An arginine on a strand of bursicon beta gives this site its character: in the starting nanobody complex, its long side chain lies against a binder phenylalanine while its charge pairs with a binder aspartate. Around it, valines mingle with asparagines and glutamates.

The target sequence is: MTFSVIATLMLCMFLRGGESLVDNCETKQIEMNIVRTLPVSYGGRSRNAVCVANVLVNECDGTCVSRVTPSVSQFPGFDKICKCCSESRLITREITLTECRDGNQVLENVHLTTSYSEPAGCACQSCQN

The starting nanobody is: QVQLQESGGGLVQAGGSLRLSCAASGRTFSIKNMGWFRQAPGKEREFVATVRWSGGRTVYADFVKGRFTLSRDNAKNMVYLQMNSLKPEDTAVYYCGALRTSRFLVFSDQYNYWGQGTQVTVSS

Predicted starting complex, target first:
């Protein structure tokens, strides 16, 4: 502990060229496959289909300032600030799944909709446990 | 050519865990995605999970519901499927598959390479 803490503090001091550390938490779009298994009626029979869509979705991506400081009032103890880049607001989107199969059999003219939630805004905030 | 070898299957009681491994050998630089399918007796191969080799993004089938975790070790050309909270309906032969494309594909006839399979049996 003592050696590791001293080495860590020395490294941080030498790297203080970027001490104006700020939160860098952004909403970014990524490509995501939405895969659903849904019951469908096909040819007069109820079947389970695997349906897919490839969509661009929002994610929260980036870094947040975190720090651990020895406690001035409690020994041994630490004052901690730990933030996570996470959704500050959610939005629900509805999409159409366009390729449905039962096993490898393509089920023609099966068009199902599904919904999912994605971030509509991102912020550095307390990490949820 | 690419060769895939699964391991880690076996018999486990319901609620238990298993970790499957798949080792890739041969011309592995051509692999862009690897994943897992499973096949119960009398059924077709069913998508379980896949991971893009670059970046490590994953896609899971709905039935997984957070019970399985797919991970990779690029240095060893390995993918792993950690299976927790196993149910009798998870009983199947599990197959490792690989793709030459970075697209996420979830149907078995789209995969370029297959392993021989490993049996997972979950008893009640």
């Amino acid at each position: 502990m003592t050696f590791s803490v001293i080495a860590t503090l020395m490294l941080c001091m030498f790297l203080r060229g970027g001490e104006s550390l700020v939160d860098n938490c952004e909403t970014k779009q990524i490509e995501m496959n939405i895969v659903r298994t849904l019951p469908v009626s096909y040819g007069g029979r109820s079947r389970n289909a695997v349906c897919v869509a490839n969509v661009l979705v929002n994610e929260c991506d980036g870094t947040c300032v975190s720090r651990v400081t020895p406690s001035v009032s409690q020994f041994p103890g630490f004052d901690k600030i730990c933030k996570c880049c996470s959704e500050s607001r959610l939005i629900t989107r509805e999409i159409t799944l366009t390729e449905c199969r039962d096993g490898n059999q393509v089920l023609e003219n099966v068009h199902l909709t599904t919904s999912y939630s994605e971030p509509a805004g991102c912020a550095c905030q307390s990490c949820q446990n | 050519q690419v060769q895939l070898q699964e391991s880690g299957g076996g018999l486990v009681q319901a609620g238990g865990s298993l970790r499957l491994s798949c080792a890739a050998s041969g011309r592995t630089f051509s692999i862009k995605n690897m994943g897992w399918f499973r096949q119960a007796p009398g059924k077709e191969r069913e998508f379980v999970a896949t991971v893009r080799w670059s970046g490590g993004r994953t896609v899971y089938a709905d039935f997984v519901k957070g019970r399985f975790t797919l991970s990779r070790d690029n240095a060893k050309n390995m993918v792993y499927l950690q299976m927790n909270s196993l149910k009798p309906e998870d009983t199947a032969v599990y197959y490792c598959g690989a793709l030459r494309t970075s697209r996420f594909l979830v149907f078995s006839d789209q995969y370029n390479y297959w392993g021989q399979g490993t049996q997972v049996t979950v008893s009640s």

All structures and outcomes here are computed predictions, and binding has not been measured. Numbering is sequential along each chain and follows no antibody scheme. Each step mutates the baseline, the best design so far.

The first step is G55D+V59T in CDR2, where G55 has no steady target contact and V59 rests on target V35. The result is a large predicted gain, and both mutations are kept. T59 now meets target N33 as well as V35, D55 engages nothing, and binder F104 loses its backbone hydrogen bond to target N33. Threonine plausibly suits this half-polar patch, though the mutations are not separated here.

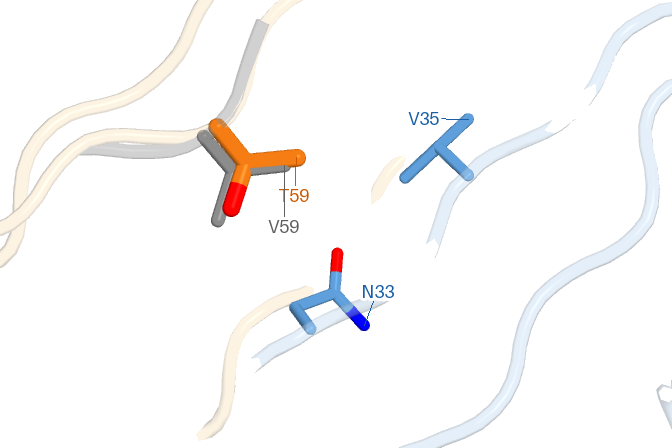
V59T beside target N33 and V35, with the old side chain gray, the new one orange and target residues blue. These views use one predicted model apiece and draw its polar contacts as dashes; a bond that most other predictions lack is treated as absent in the text.

S102G alters a CDR3 serine with no lasting target contact. Predicted binding is essentially unchanged, and the baseline stands. Glycine also finds no partner, suggesting that this side chain contributes little.

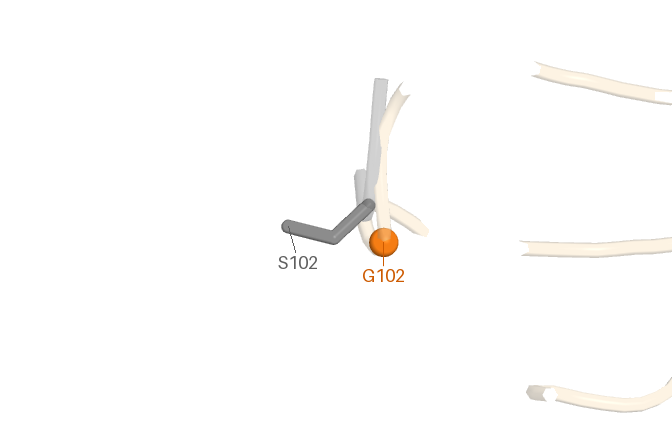
S102G, with no target residue near enough to draw.

Next comes S108N+D109L. Binder S108 hydrogen-bonds to target N104 through backbone and side chain, while D109 lies against that asparagine and forms a salt bridge with target R101. Predicted affinity decreases. N108 only grazes the asparagine, and L109 keeps the packing but cannot pair with a charge. Either polar loss could be responsible.

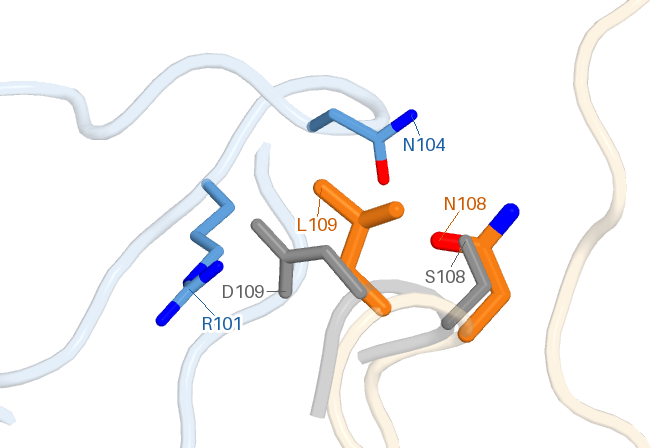
S108N+D109L with target R101 and N104.

In N33I+T59V+L99A, binder N33 and L99 have no steady target partners, whereas T59 touches target N33 and V35. A large predicted loss follows. V59 retains only V35; elsewhere, binder D62 loses its salt bridge to target R36, and S108 its backbone bond to target N104. The missing hydroxyl may matter, but the other mutations could also reshape the loops.

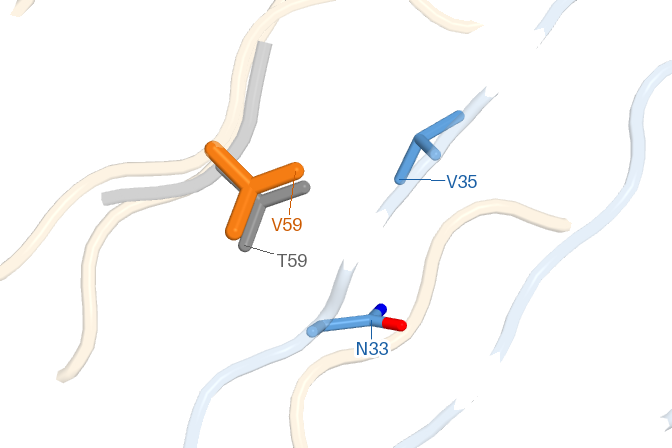
T59V with target N33 and V35.

F107D replaces the CDR3 ring lying across target V50, V52, E99 and R101. Predicted binding is sharply reduced, and the nanobody cannot be placed reliably. Aspartate probably fails to cover the valines and brings a negative charge close to the glutamate.

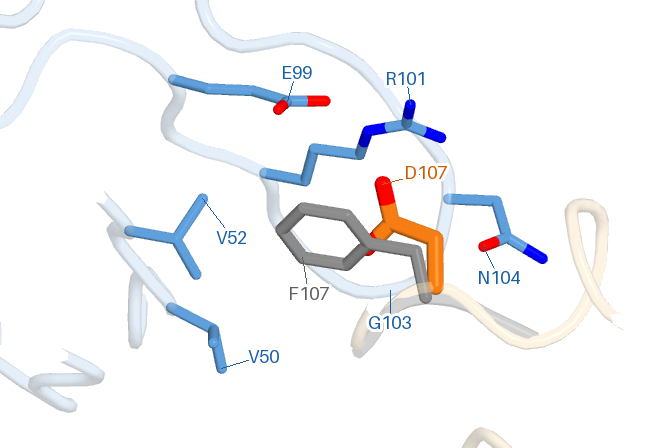
F107D laid onto the earlier pose, with target V50, V52, E99, R101, G103 and N104.

V106G removes the neighboring side chain, which brushes target N33, V35, V50 and V52. Predicted affinity increases, making this the baseline. Glycine only skims target V52, but binder R52 gains a hydrogen bond to the target E31 backbone, T59 gains one to target N33, and F104 replaces T59 against target V35. Less bulk or greater backbone freedom may let the surrounding residues settle.

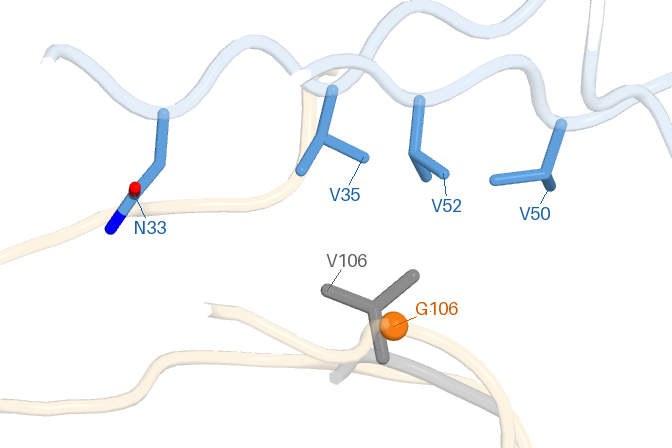
V106G with target N33, V35, V50 and V52.

R103K exchanges a CDR3 arginine resting on target N54 for another cation. Predicted affinity holds about level, and the mutation is set aside. Lysine scarcely reaches that asparagine, while binder R52 gains a salt bridge to target E31, so the changes may offset each other.

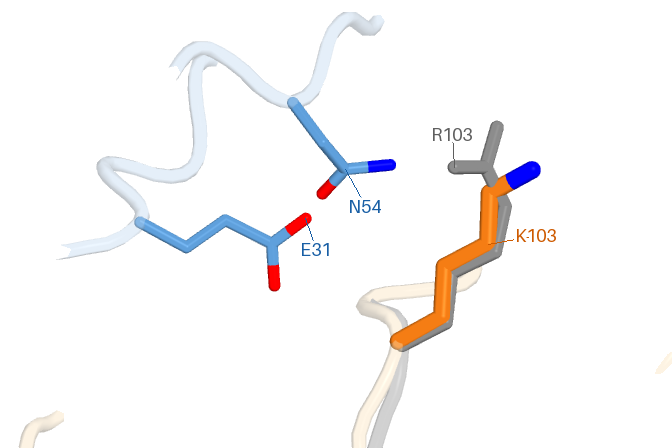
R103K with target E31 and N54.

R52L+F104G changes the arginine bonded to the target E31 backbone and the phenylalanine that covers target N33, V35 and V52 and makes a backbone bond to N54. The predicted loss is large. L52 merely grazes target N33, G104 has no steady contact, and binder E44 loses its bond to target N104. New framework contacts with target T37 apparently cannot compensate, though neither mutation can be blamed alone.

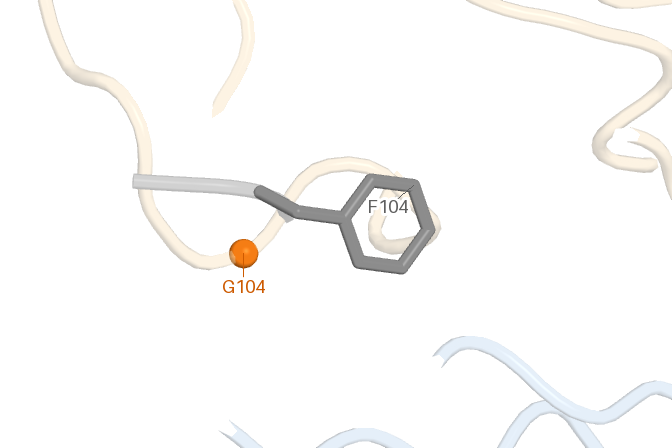
F104G, with the old binder laid onto the new pose and no target residue near enough to draw.

T101S+S102G+R103K spans a stretch where binder T101 has no steady contact, S102 brushes target E31 and R103 leans on target N54. Predicted binding is about the same, so the baseline remains. S101 and G102 engage nothing, K103 makes a backbone hydrogen bond to target N54, and contacts around target N33 are redistributed. This stretch seems tolerant of modest changes.

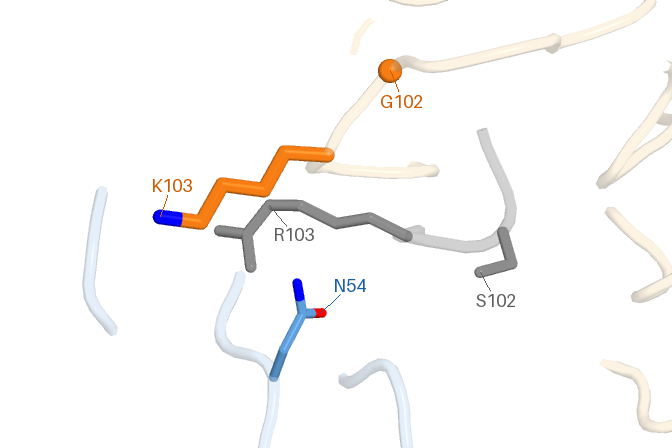
S102G+R103K with target N54, the old binder laid onto the new pose.

R52S+R103Y replaces the arginines contacting target E31 and N54, respectively. Predicted affinity decreases steeply, and no dependable binding geometry emerges. Serine may be too short to reach the glutamate, or tyrosine may fit poorly; the step cannot distinguish these possibilities.

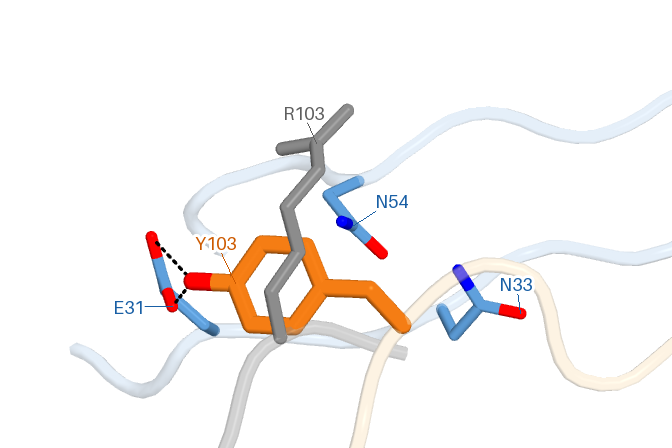
R103Y with target E31, N33 and N54.

R52Y+F104L+G106E alters the arginine at target E31, the ring over target N33, V35 and V52, and the glycine skimming that last valine. Predicted binding is greatly reduced, leaving the arrangement of the complex uncertain. A glutamate beside the valines could be costly, as could losing the arginine or the ring.

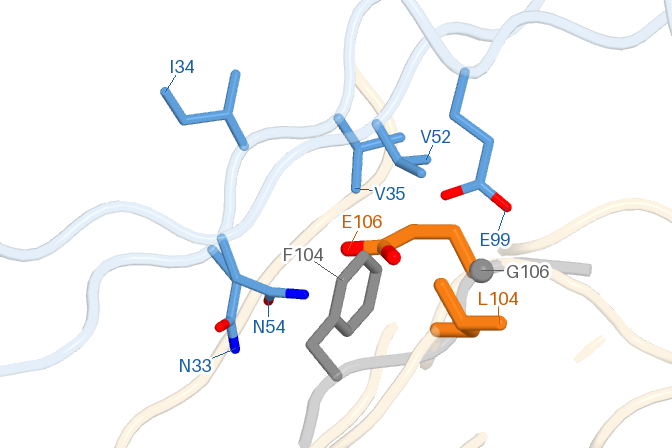
F104L+G106E laid onto the earlier pose, with target N33, I34, V35, V52, N54 and E99.

S108E changes only the serine hydrogen-bonded to target N104. The outcome is a predicted loss. Glutamate makes just glancing contact there, and binder D109 also loses its backbone bond and packing with that asparagine. As with N108 earlier, a longer side chain seems to fit this target loop less well.

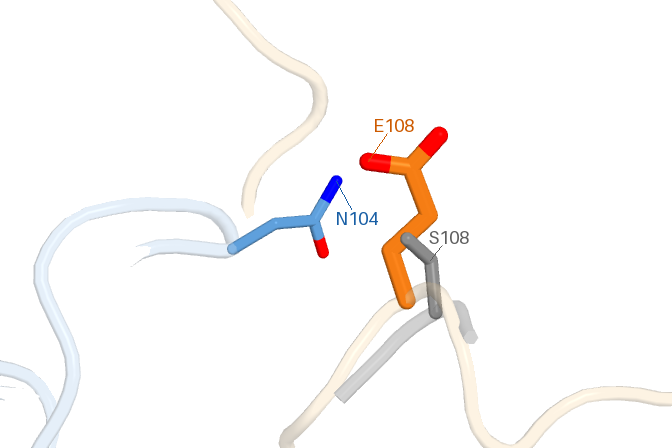
S108E with target N104.

In S102G+R103K+L105V, the serine grazes target E31, the arginine rests on target N54, and the leucine lacks a steady partner. Predicted binding is improved, and all three mutations carry forward. G102 makes no contact, K103 forms a backbone bond to target N54, and V105 sits against target N33. Binder R52 adds a salt bridge to target E31 and a hydrogen bond to N33, which binder T59 and F104 release. The earlier neutral results for S102G and R103K point toward L105V, although it may need their company.

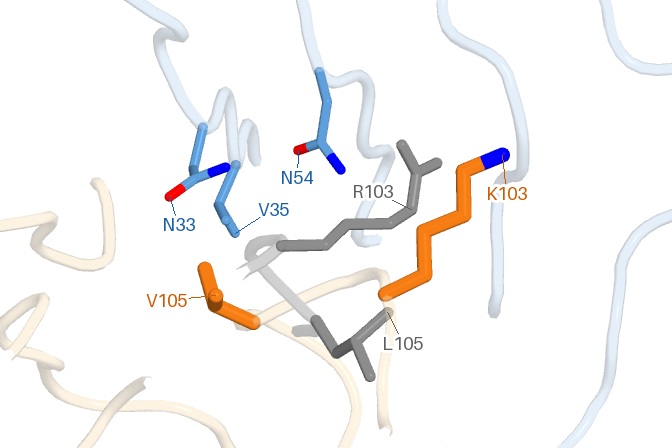
R103K+L105V with target N33, V35 and N54, the old binder laid onto the new pose.

V105Y enlarges the residue now lying against target N33. Predicted affinity decreases markedly. Tyrosine keeps that contact and adds a backbone hydrogen bond, but the bonds from binder R52 to target N33 and from K103 to target N54 disappear. The bulky ring probably displaces its neighbors.

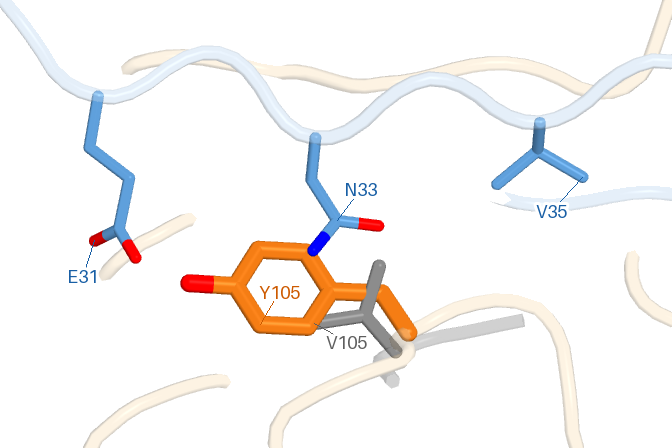
V105Y with target E31, N33 and V35.

T59V, on its own, restores valine where threonine touches target V35. This brings a large predicted loss, with no trustworthy placement of the binder. The side chains are similar in shape, which implicates the hydroxyl, yet it has no steady hydrogen bond to the target in this baseline. The contacts therefore leave the effect unexplained.

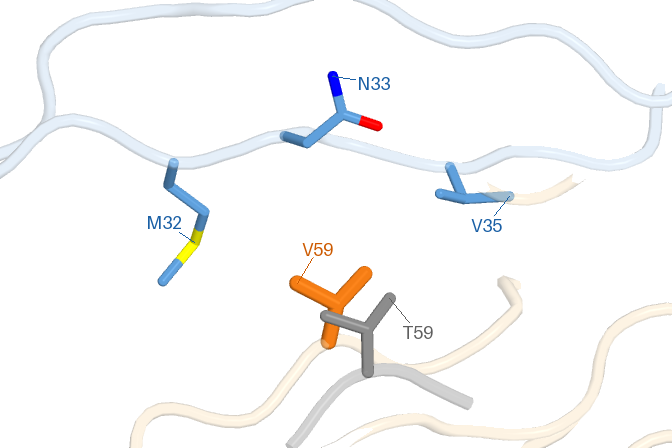
T59V with target M32, N33 and V35.

T59W+V105L+D109Y replaces the residues meeting target V35, N33 and R101, respectively. Predicted binding is strongly reduced, and the modelled complex is unreliable. Every replacement is larger and tyrosine cannot form the salt bridge, so both crowding and lost charge pairing are plausible.

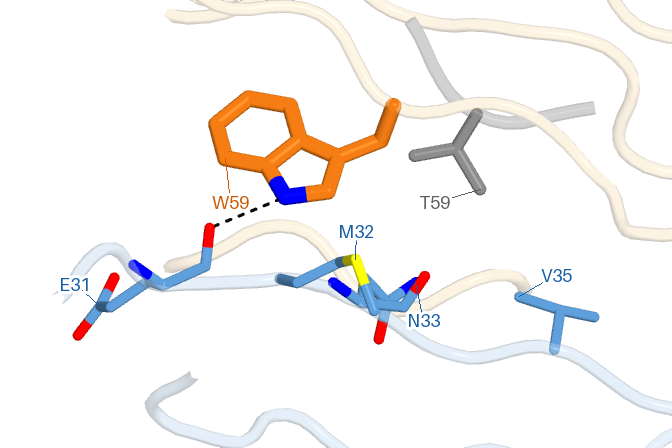
T59W with target E31, M32, N33 and V35.

G106V returns a side chain to the glycine that now lightly touches target V35 and V50. The predicted loss is large. Valine only brushes target V35, V50 and V52. Despite some added contacts elsewhere, binder R52 and K103 lose their hydrogen bonds to target N33 and N54, supporting the idea that glycine helps its neighbors seat.

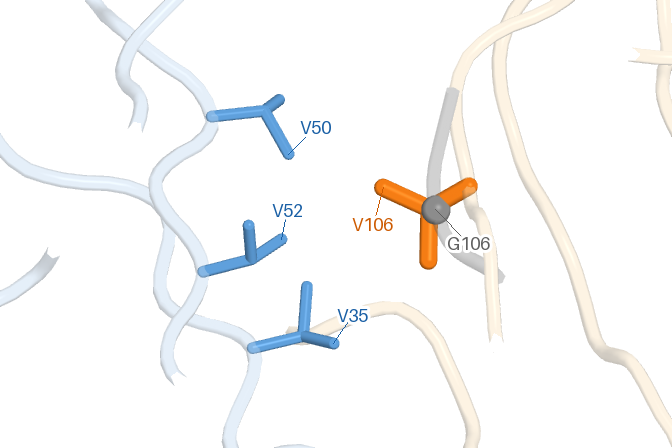
G106V with target V35, V50 and V52.

R57Y replaces a CDR2 arginine that lies on target I30 and pairs with target E59. Predicted affinity is little changed, and the mutation is not adopted. Tyrosine spreads over target I30, M32 and N33, while binder T59 bonds to the backbone of that asparagine. These additions may compensate for the lost salt bridge.

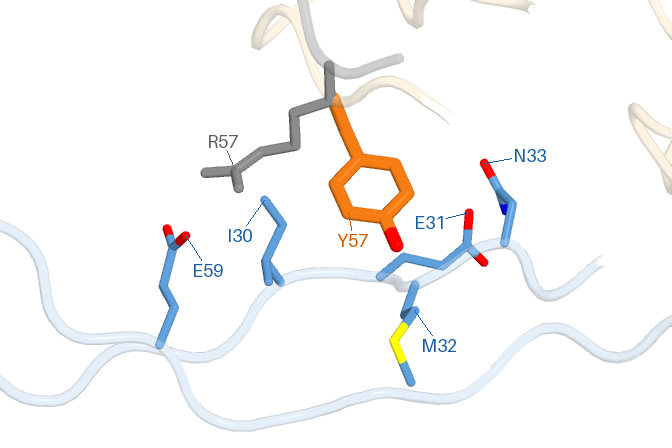
R57Y with target I30, E31, M32, N33 and E59.

The best design overall carries G55D+V59T+S102G+R103K+L105V+V106G, with a confidently modelled interface and a large predicted gain over the start.

Its sequence is: QVQLQESGGGLVQAGGSLRLSCAASGRTFSIKNMGWFRQAPGKEREFVATVRWSDGRTTYADFVKGRFTLSRDNAKNMVYLQMNSLKPEDTAVYYCGALRTGKFVGFSDQYNYWGQGTQVTVSS

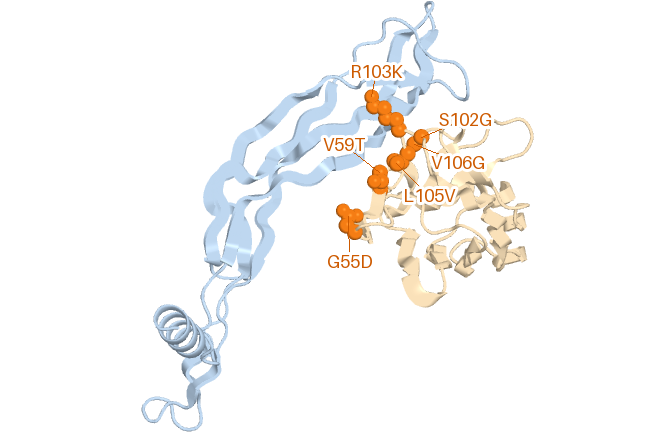
The final complex, with the target pale blue, the binder pale orange and side chains that differ from the start as orange spheres.

For this target, the predictions favor a binder that covers the strand valines and satisfies the polar residues around them. Binder F107 supplies an aromatic face over target V50, V52, E99 and R101. Threonine is preferred at binder position 59 beside target V35, compact valine at 105 against target N33, glycine at 106, and small serine at 108 near target N104. Binder R52 pairing with target E31, F104 covering target V52, and D109 pairing with target R101 also appear worth keeping, although they are tested only in combinations. Framework E44 and D62 add polar contacts whose importance is untested, while binder positions 57, 102 and 103 allow some variation. The predictions disfavor aspartate at 107, valine at 59, and added bulk at 105, 106 or 108, even when the larger residue brings new contacts.